# Mutating a nanobody against a bacterial cytochrome c domain-containing protein

We begin with a 113-residue nanobody that sits against a helix and neighbouring loops of its target, a bacterial cytochrome c domain-containing protein. Nothing here is assayed: every structure and every effect on binding is a model's prediction.

Target sequence: MSGIQWPRVKQILDGAMERWKTEHGRDAKMRGAHEGRISWNTKEDLATSSPYDKVLIDPDKVGNGRSAETNLIRILRGPIGGYRRMPSGGPYLTREEIEEIATWIDAGMPD

Starting binder: DVQLQASGGGSVQAGGSLRLSCVASQNVFIRSLAGWYRQVPGSQRERVALIGIGGAKHAGSVEGRFTISRDNAKNSIYLQMNNLKPEDSAVYYCRAFAGADYWGQGTQVTVSS

Folding the sequences together gives this model.
């Protein structure tokens, strides 16, 4: 659980985008453009993302076992209201990959 | 390292106004989810307002009375508090969150009836 750091989280997210590109035969334009403002060039980019004016990682859900309540974890696991599960159309992150990100958030999002 | 300094608290009669300020030692608010929280002794700290790229959100108990704002040129956020009530009495803390989590030391607000 402890020991997951930002570079691993970035690797998971980058990998999801590479799988998406392979499946769909084109570049994903998710960085700061599609479905609001989602970007993860840095930890700060991810932490401050607010797609569709909804905070992706609520600061009050970090470091306290409440990562599953964040919009990031929720949208990686399934749709939220009228918004499709991320990445749209799949392939989706594995359960293990999502759990790694959730663990990282619960650990306080360490570098 | 980033340091946040909150100020502007004080004593005021119910119905009055105060403006809280929080100055950061670095230009942290431009790239952060910034907010104001308050804490009454014996209770958990509660969020009063949050501001980010997507705009500002306020707790229901203060909606219409309090307004968070940001001035990036002064590395500052503010909380304008109008029509204050005794239940608003608390220590108010500012926060900047961008993965790293920074808190000010707090400023006391006391509202008398």
């Amino acid at each position: 659980m402890s020991g997951i750091q930002w570079p691993r989280v970035k690797q998971i997210l980058d990998g999801a985008m590479e799988r998406w590109k392979t499946e769909h035969g084109r570049d994903a334009k998710m960085r700061g453009a599609h479905e609001g403002r989602i970007s993860w060039n840095t930890k700060e980019d991810l932490a401050t993302s607010s797609p569709y004016d909804k905070v992706l990682i609520d600061p009050d859900k970090v470091g306290n076992g409440r990562s599953a309540e964040t919009n990031l974890i929720r949208i990686l696991r399934g749709p939220i209201g009228g918004y499709r599960r991320m990445p749209s159309g799949g392939p989706y992150l594995t359960r293990e990959e999502i759990e790694e990100i959730a663990t990282w958030i619960d650990a306080g999002m360490p570098d | 390292d980033v340091q946040l300094q909150a100020s502007g608290g004080g004593s005021v009669q119910a119905g009055g106004s105060l403006r809280l300020s929080c100055v950061a030692s670095q230009n942290v608010f431009i790239r952060s989810l910034a907010g104001w929280y308050r804490q009454v002794p014996g209770s958990q700290r509660e969020r009063v307002a949050l501001i980010g790229i997507g705009g500002a959100k306020h707790a229901g108990s203060v909606e219409g009375r309090f307004t968070i704002s940001r001035d990036n040129a002064k590395n500052s956020i503010y909380l304008q508090m109008n029509n204050l009530k005794p239940e608003d009495s608390a220590v108010y803390y500012c926060r900047a969150f961008a993965g790293a989590d920074y808190w000010g030391q707090g400023t006391q607000v006391t509202v008398s009836s």

Numbering runs sequentially along each chain rather than by an antibody scheme. Residues belong to the binder unless marked as the target's.

From the framework, Y37 hydrogen-bonds to target D60, and R47 forms salt bridges with target D58 and D60. In CDR3, R95 also pairs with target D60 and hydrogen-bonds to the backbone of target P59. F97 lies against target P59, V62 and M109, while A98 meets target E44. In CDR1, L33 rests on target T48 and P59.

Each step mutates the best design so far, the incumbent, and is judged against it.

## Step 1: I53K

Problem: True or false: with I53K, the binder is predicted to bind less well than the starting design.

Solution: False; it is predicted to bind better. In CDR2, I53 grazes target R37, whereas K53 grazes target T48. Lysine may suit this polar edge better than isoleucine, though such faint contacts explain little. The K53 design becomes the incumbent.

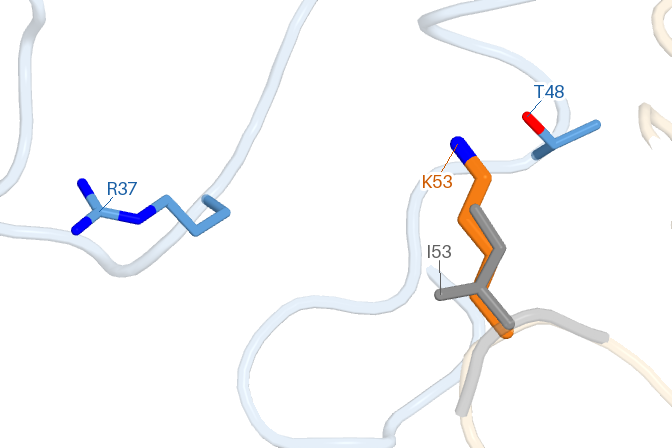
I53K with target R37 and T48, showing the old side chain in gray, the new in orange and target residues in blue. The close-ups each come from a single predicted structure, whose polar contacts are dashed; the description keeps to bonds found in a majority of the models.

## Step 2: A100W

Problem: Is the A100W variant predicted to be the better binder?

Solution: No, it is predicted to be far worse. A100 in CDR3 only brushes target K43, and with tryptophan the binder cannot be placed reliably. The large indole may not fit here. We keep alanine.

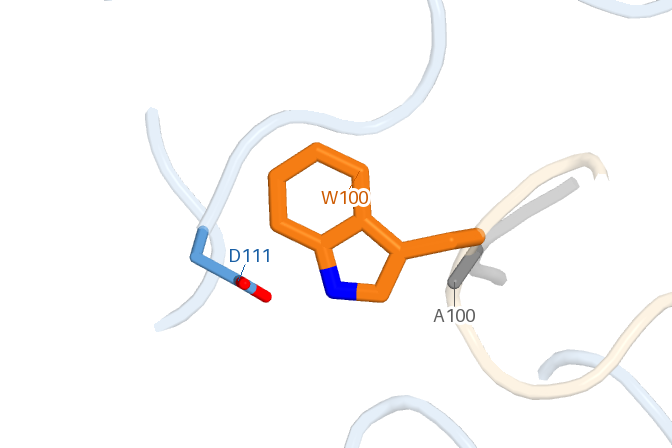
A100W laid onto the incumbent's pose, with target D111.

## Step 3: S32Q

Problem: What happens to affinity when S32Q is introduced?

Solution: Predicted affinity falls sharply. S32 in CDR1 makes marginal contact with target T48, and the variant has no dependable pose. Perhaps the longer glutamine crowds the interface or disturbs the loop. Serine stays.

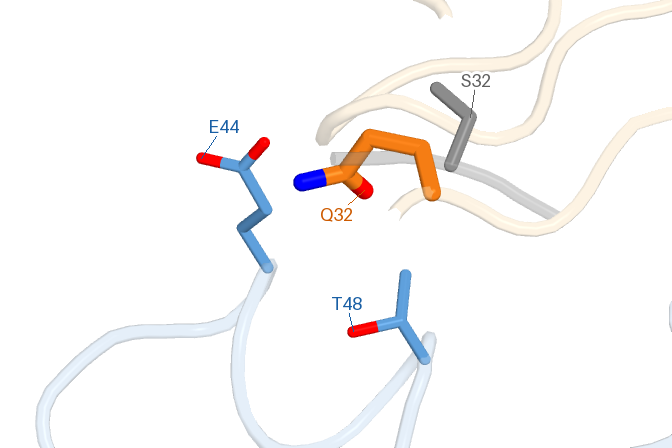
S32Q laid onto the incumbent's pose, with target E44 and T48.

## Step 4: R31D, S32D, L50G and G99E

Problem: Does combining R31D, S32D, L50G and G99E favour or disfavour binding?

Solution: It strongly disfavours predicted binding and is dropped. Beforehand, R31 and S32 skim target T48, L50 skims target V55, and G99 lies close to target K43, A47, G108 and M109. Afterwards, the placement is uncertain. Three new carboxylates may be repelled by this acidic site, but we cannot single out one mutation.

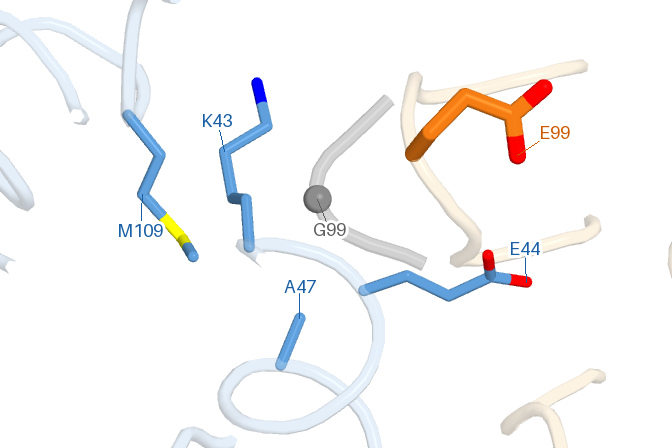
G99E laid onto the incumbent's pose, with target K43, E44, A47 and M109.

## Step 5: L50F

Problem: Would L50F set this binder back?

Solution: No, the prediction is more like standing still. In CDR2, phenylalanine turns leucine's slight contact with target V55 into packing, and K53 gains a hydrogen bond to target T48. Added contacts need not bring a net benefit, and we keep L50.

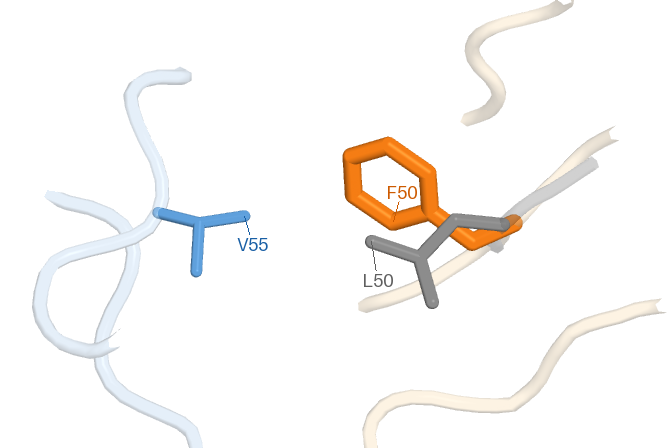
L50F with target V55.

## Step 6: G54Q

Problem: True or false: with G54Q, the binder no longer binds as well as the incumbent.

Solution: False; it is predicted to bind about as well. G54 in CDR2 grazes target S50 and D53, while glutamine hydrogen-bonds to the backbone of target S50. The cost of ordering and desolvating a flexible side chain may cancel that gain. Glycine remains.

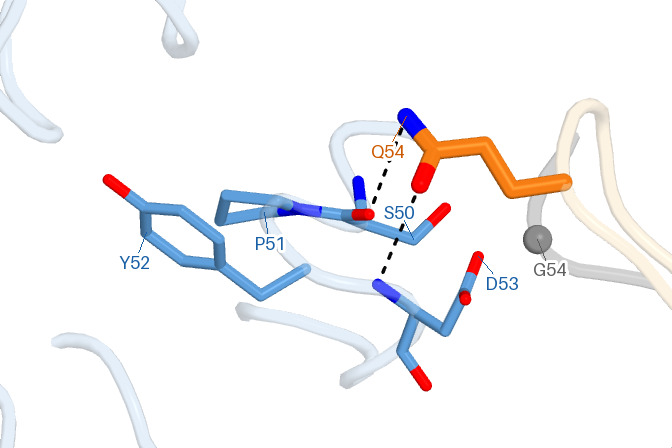
G54Q with target S50, P51, Y52 and D53.

## Step 7: F97N

Problem: Is the F97N variant predicted to bind better?

Solution: No, much worse. F97 covers the nonpolar patch of target P59, V62 and M109, and the asparagine variant finds no convincing pose. A small polar amide probably cannot replace the ring's packing. Phenylalanine stays.

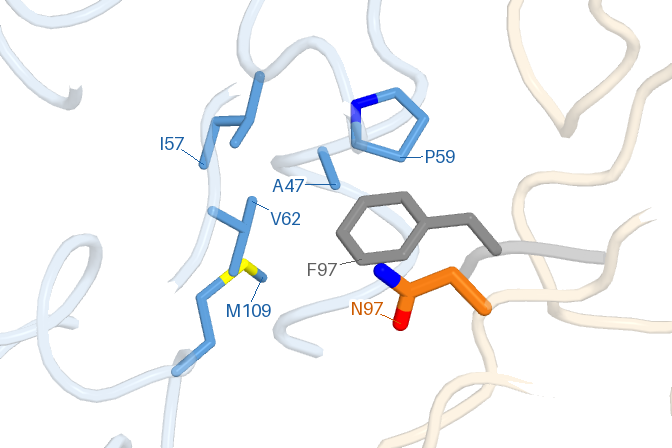
F97N with target A47, I57, P59, V62 and M109.

## Step 8: F97L

Problem: What happens to affinity with F97L?

Solution: Computed affinity falls steeply, so we keep F97. Leucine is hydrophobic too, yet no reliable pose survives the loss of the ring from target P59, V62 and M109. This suggests that the patch needs phenylalanine's shape as well as its nonpolar character.

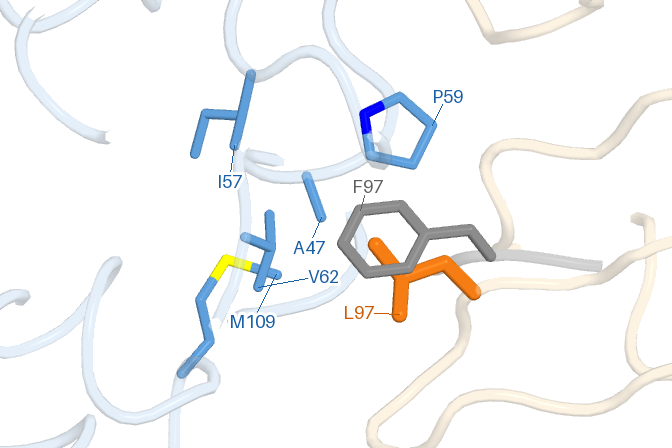
F97L with target A47, I57, P59, V62 and M109.

## Step 9: R31Y, L33M, L50D and F97W

Problem: Do R31Y, L33M, L50D and F97W together favour or disfavour binding?

Solution: They heavily disfavour modelled binding, and the incumbent stands. The set replaces both L33 and F97 against target P59, puts a charge near nonpolar target V55 and removes the arginine near target T48. Disrupted packing is plausible, but without a trustworthy pose or separate changes, the cause stays open.

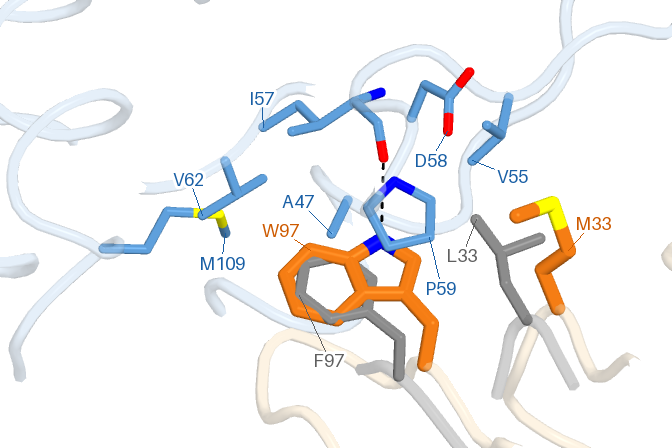
F97W and L33M with target A47, V55, P59, V62 and M109.

## Step 10: R31K, L33M, G54R and F97Y

Problem: Would combining R31K, L33M, G54R and F97Y be a move backward?

Solution: Yes, predicted binding worsens greatly, and the set is discarded. K31 and R54 retain their predecessors' faint contacts. M33 adds target V55 to its packing against target T48 and P59, while Y97 keeps target P59 and M109 but loses target V62. Tyrosine's hydroxyl may suit that nonpolar patch poorly, though these modest contact changes hardly explain so large a drop.

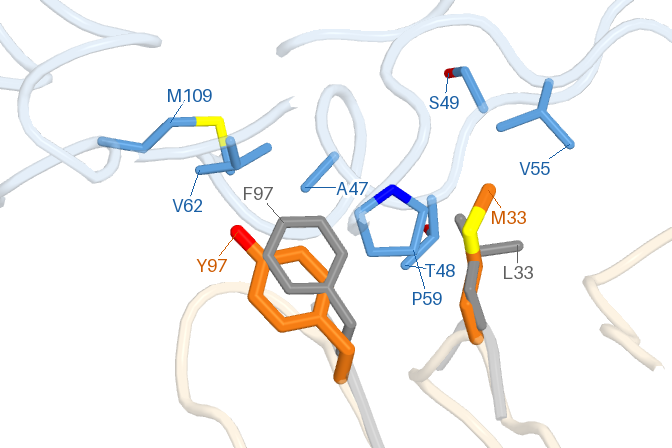
L33M and F97Y with target T48, V55, P59, V62 and M109.

## Step 11: R31N

Problem: True or false: with R31N, the binder no longer matches the incumbent.

Solution: False; predicted binding is about the same. Arginine and asparagine both just reach target T48 from CDR1, so the positive charge here appears dispensable. With nothing gained, R31 stays.

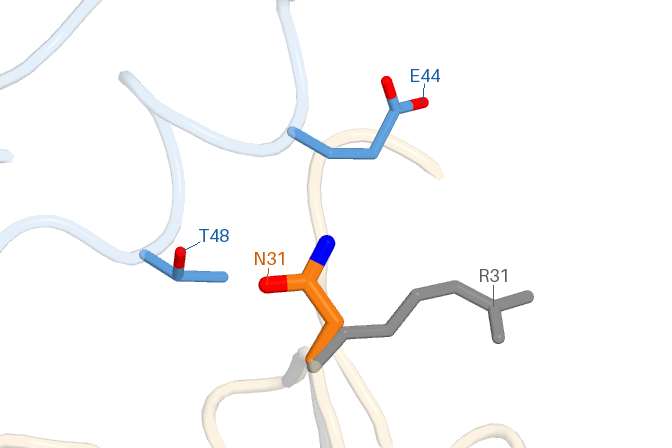
R31N with target E44 and T48.

## Step 12: A98W

Problem: Is the A98W variant predicted to be the better binder?

Solution: No, it is predicted to be comparable. Tryptophan rests against target E44 as alanine does, and K53 gains a hydrogen bond to target T48. This CDR3 position seems to accept bulk without rewarding it. The incumbent is unchanged.

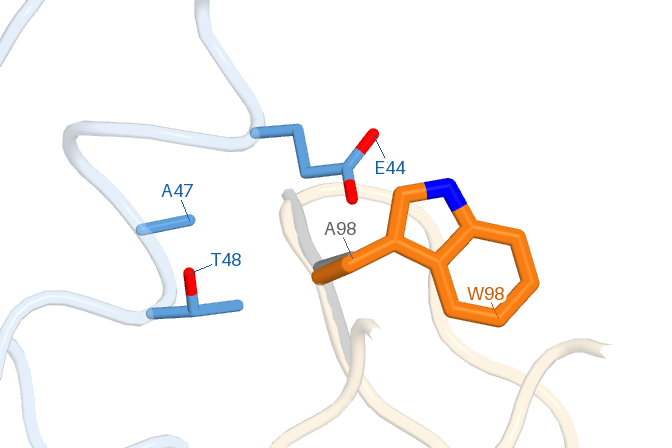
A98W with target E44, A47 and T48.

## Step 13: R31H, G54R, K57N and G99Q

Problem: What happens to affinity when R31H, G54R, K57N and G99Q arrive together?

Solution: Predicted affinity plunges, and none is kept. All four original residues touch the target only lightly, including CDR2's K57 near target D53, and the variant has no settled placement. Losing that lysine's charge or replacing two glycines could be responsible; we cannot separate the effects.

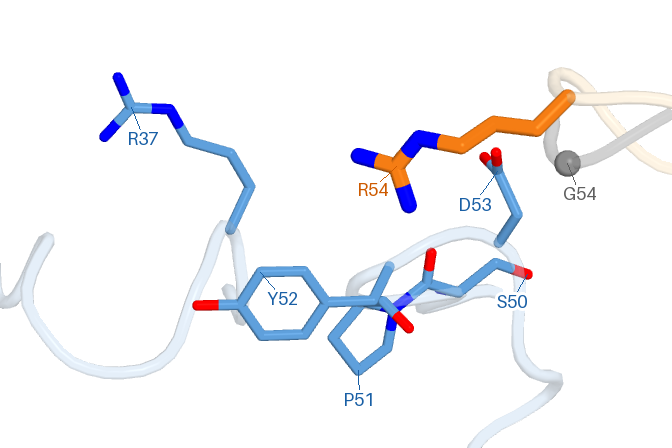
G54R laid onto the incumbent's pose, with target R37, S50, P51, Y52 and D53.

## Step 14: L50Y

Problem: Does L50Y favour or disfavour binding?

Solution: It is predicted to do neither. Like phenylalanine, tyrosine packs against target V55, which leucine merely brushes. Neither ring brings a benefit, suggesting that fuller contact here matters little. L50 remains.

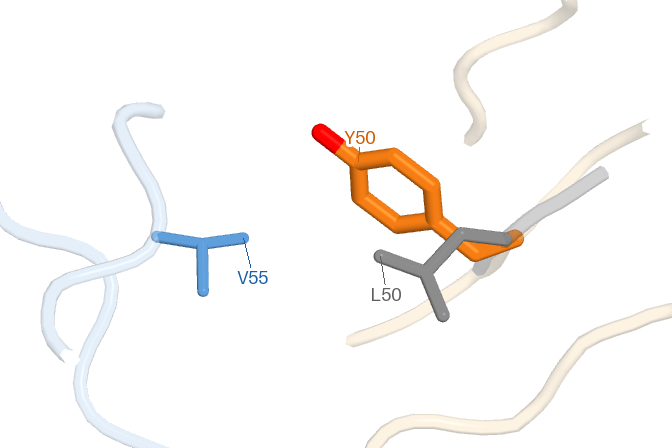
L50Y with target V55.

## Step 15: R31L, L33Y, F97M and G99D

Problem: Would R31L, L33Y, F97M and G99D together set the binder back?

Solution: Yes, modelled binding becomes far worse, and we retain the incumbent. L33 and F97, both partners of target P59, are replaced along with the lightly engaged R31 and G99, and no credible pose emerges. Steps 7 and 8 make the loss of F97 a suspect, without isolating it here.

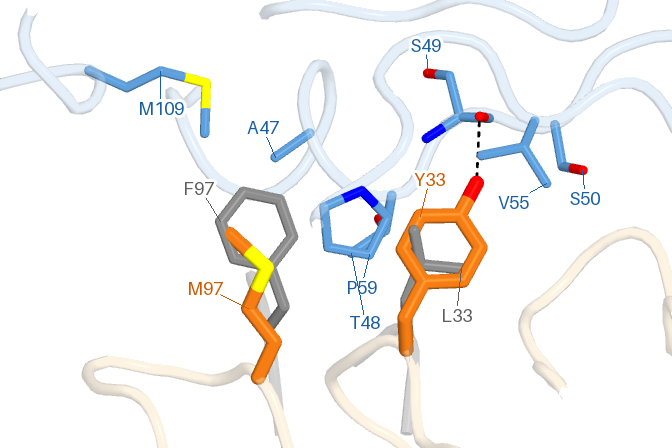
L33Y and F97M with target A47, T48, V55, P59 and M109.

## Step 16: G99W

Problem: True or false: with G99W, the binder no longer binds as well as the incumbent.

Solution: True; it is predicted to bind far less well. G99 in CDR3 skims target K43, A47, G108 and M109, while the tryptophan variant cannot be positioned with confidence. Glycine may allow a close approach or a backbone turn that tryptophan prevents. G99 stays.

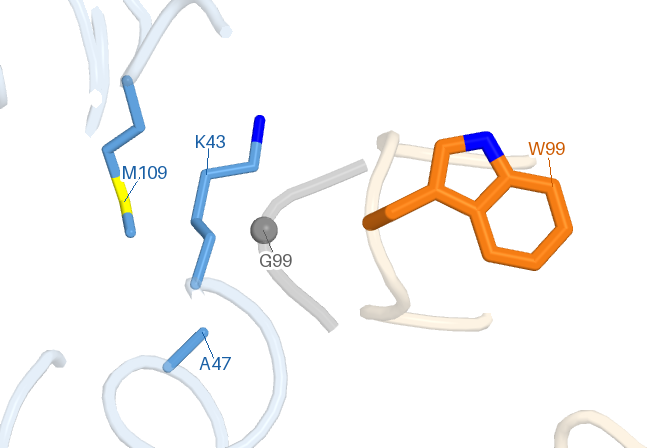
G99W laid onto the incumbent's pose, with target K43, A47 and M109.

## Step 17: A98N

Problem: Is the A98N variant predicted to be the better binder?

Solution: Yes, it is predicted to be better. Asparagine packs against target E44, just as alanine and tryptophan do, so the contacts do not explain the gain. A polar amide may be a better neighbour for that carboxylate than either. N98 joins K53 in the incumbent.

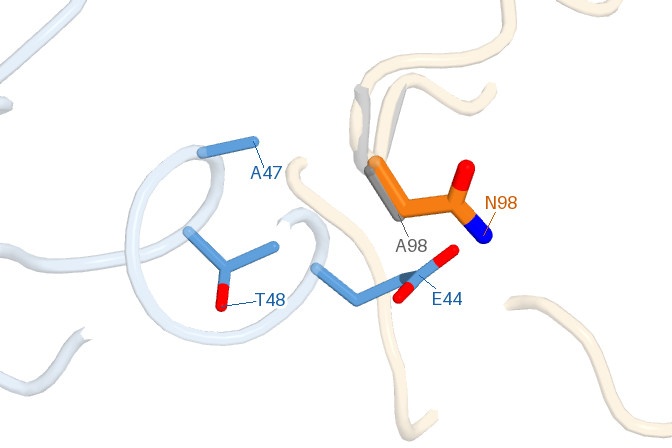
A98N with target E44, A47 and T48.

## Step 18: L33H, G52L, G55N and A100Y

Problem: What happens to affinity when L33H, G52L, G55N and A100Y are introduced?

Solution: Predicted affinity rises, and all four are carried forward. By now L33 packs against target V55 and P59; histidine preserves this and adds hydrogen bonds to the backbone of target A47 and I57. The other three positions start without steady contacts. In CDR2, L52 now rests on target T48 and N55 grazes target D53. In CDR3, Y100 lies against target K43, E44 and D111, hydrogen-bonding to the last.

Both new rings combine packing with hydrogen bonding, which plausibly suits this partly polar surface, but the credit belongs to the set. Notice that step 2 does not rule out every aromatic residue at position 100.

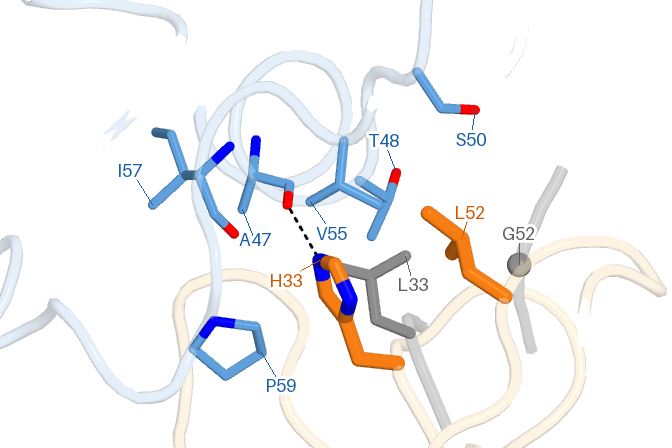
L33H and G52L with target A47, T48, S50, V55, I57 and P59.

## Step 19: S32A

Problem: Does S32A favour or disfavour binding?

Solution: In the prediction, it does neither. Alanine brushes target T48 as serine does. Elsewhere, L52 gains packing with target D53, while H33 loses it with target P59 and F97 with target V62. Taken with S32Q, this suggests that small size matters more than the hydroxyl. We keep S32.

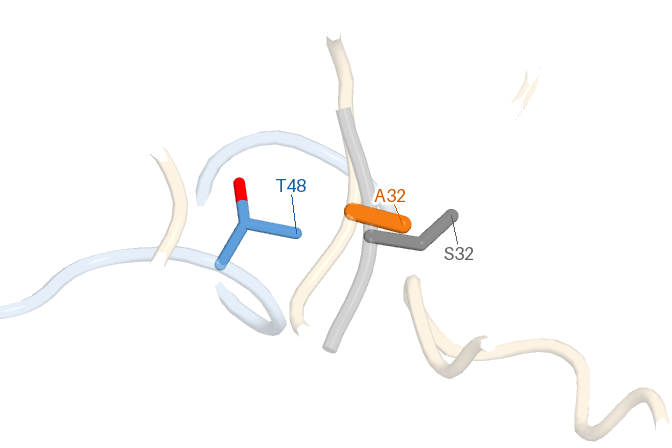
S32A with target T48.

## The resulting design

The best design comes from step 18 and carries L33H, G52L, I53K, G55N, A98N and A100Y. It is predicted to bind far better than the start, with a confidently modelled interface.

Final binder: DVQLQASGGGSVQAGGSLRLSCVASQNVFIRSHAGWYRQVPGSQRERVALILKGNAKHAGSVEGRFTISRDNAKNSIYLQMNNLKPEDSAVYYCRAFNGYDYWGQGTQVTVSS

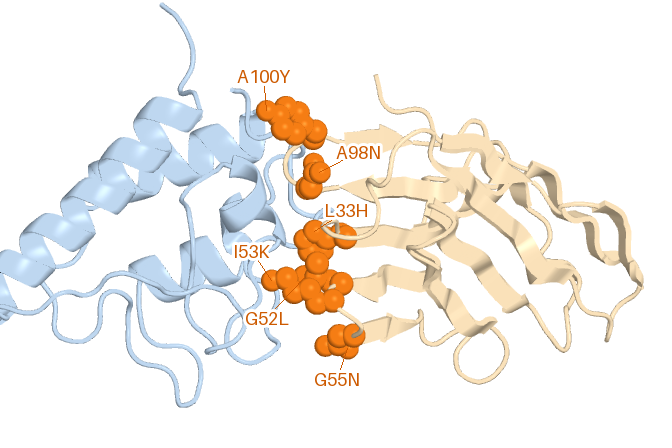
The whole final complex, with the target pale blue, the binder pale orange and side chains that differ from the start as orange spheres.

## What does this target want from a binder?

The predictions favour phenylalanine at 97 against target P59, V62 and M109. Beside it, Y37, R47 and R95 supply hydrogen bonding and positive charge to the target's D58–D60 loop in both the starting and final designs, although no step tests them.

Around this core, the predictions favour lysine at 53, which ends up hydrogen-bonded to the backbone of target T48, and a small polar amide at 98 beside target E44. They also favour, as a group, H33 bonding to the target's backbone, L52 packing against target T48, N55 at the edge and Y100 reaching target D111. Position 32 is best kept small, and 99 as glycine, whose backbone hydrogen-bonds to target K43 in the final model.

The single mutations tried at 31, 50 and 54 leave predicted binding about level, even when they add contacts. The predictions argue against replacing F97, placing glutamine at 32 or tryptophan at 99 or 100, and, less certainly, adding several acidic side chains opposite this already acidic site.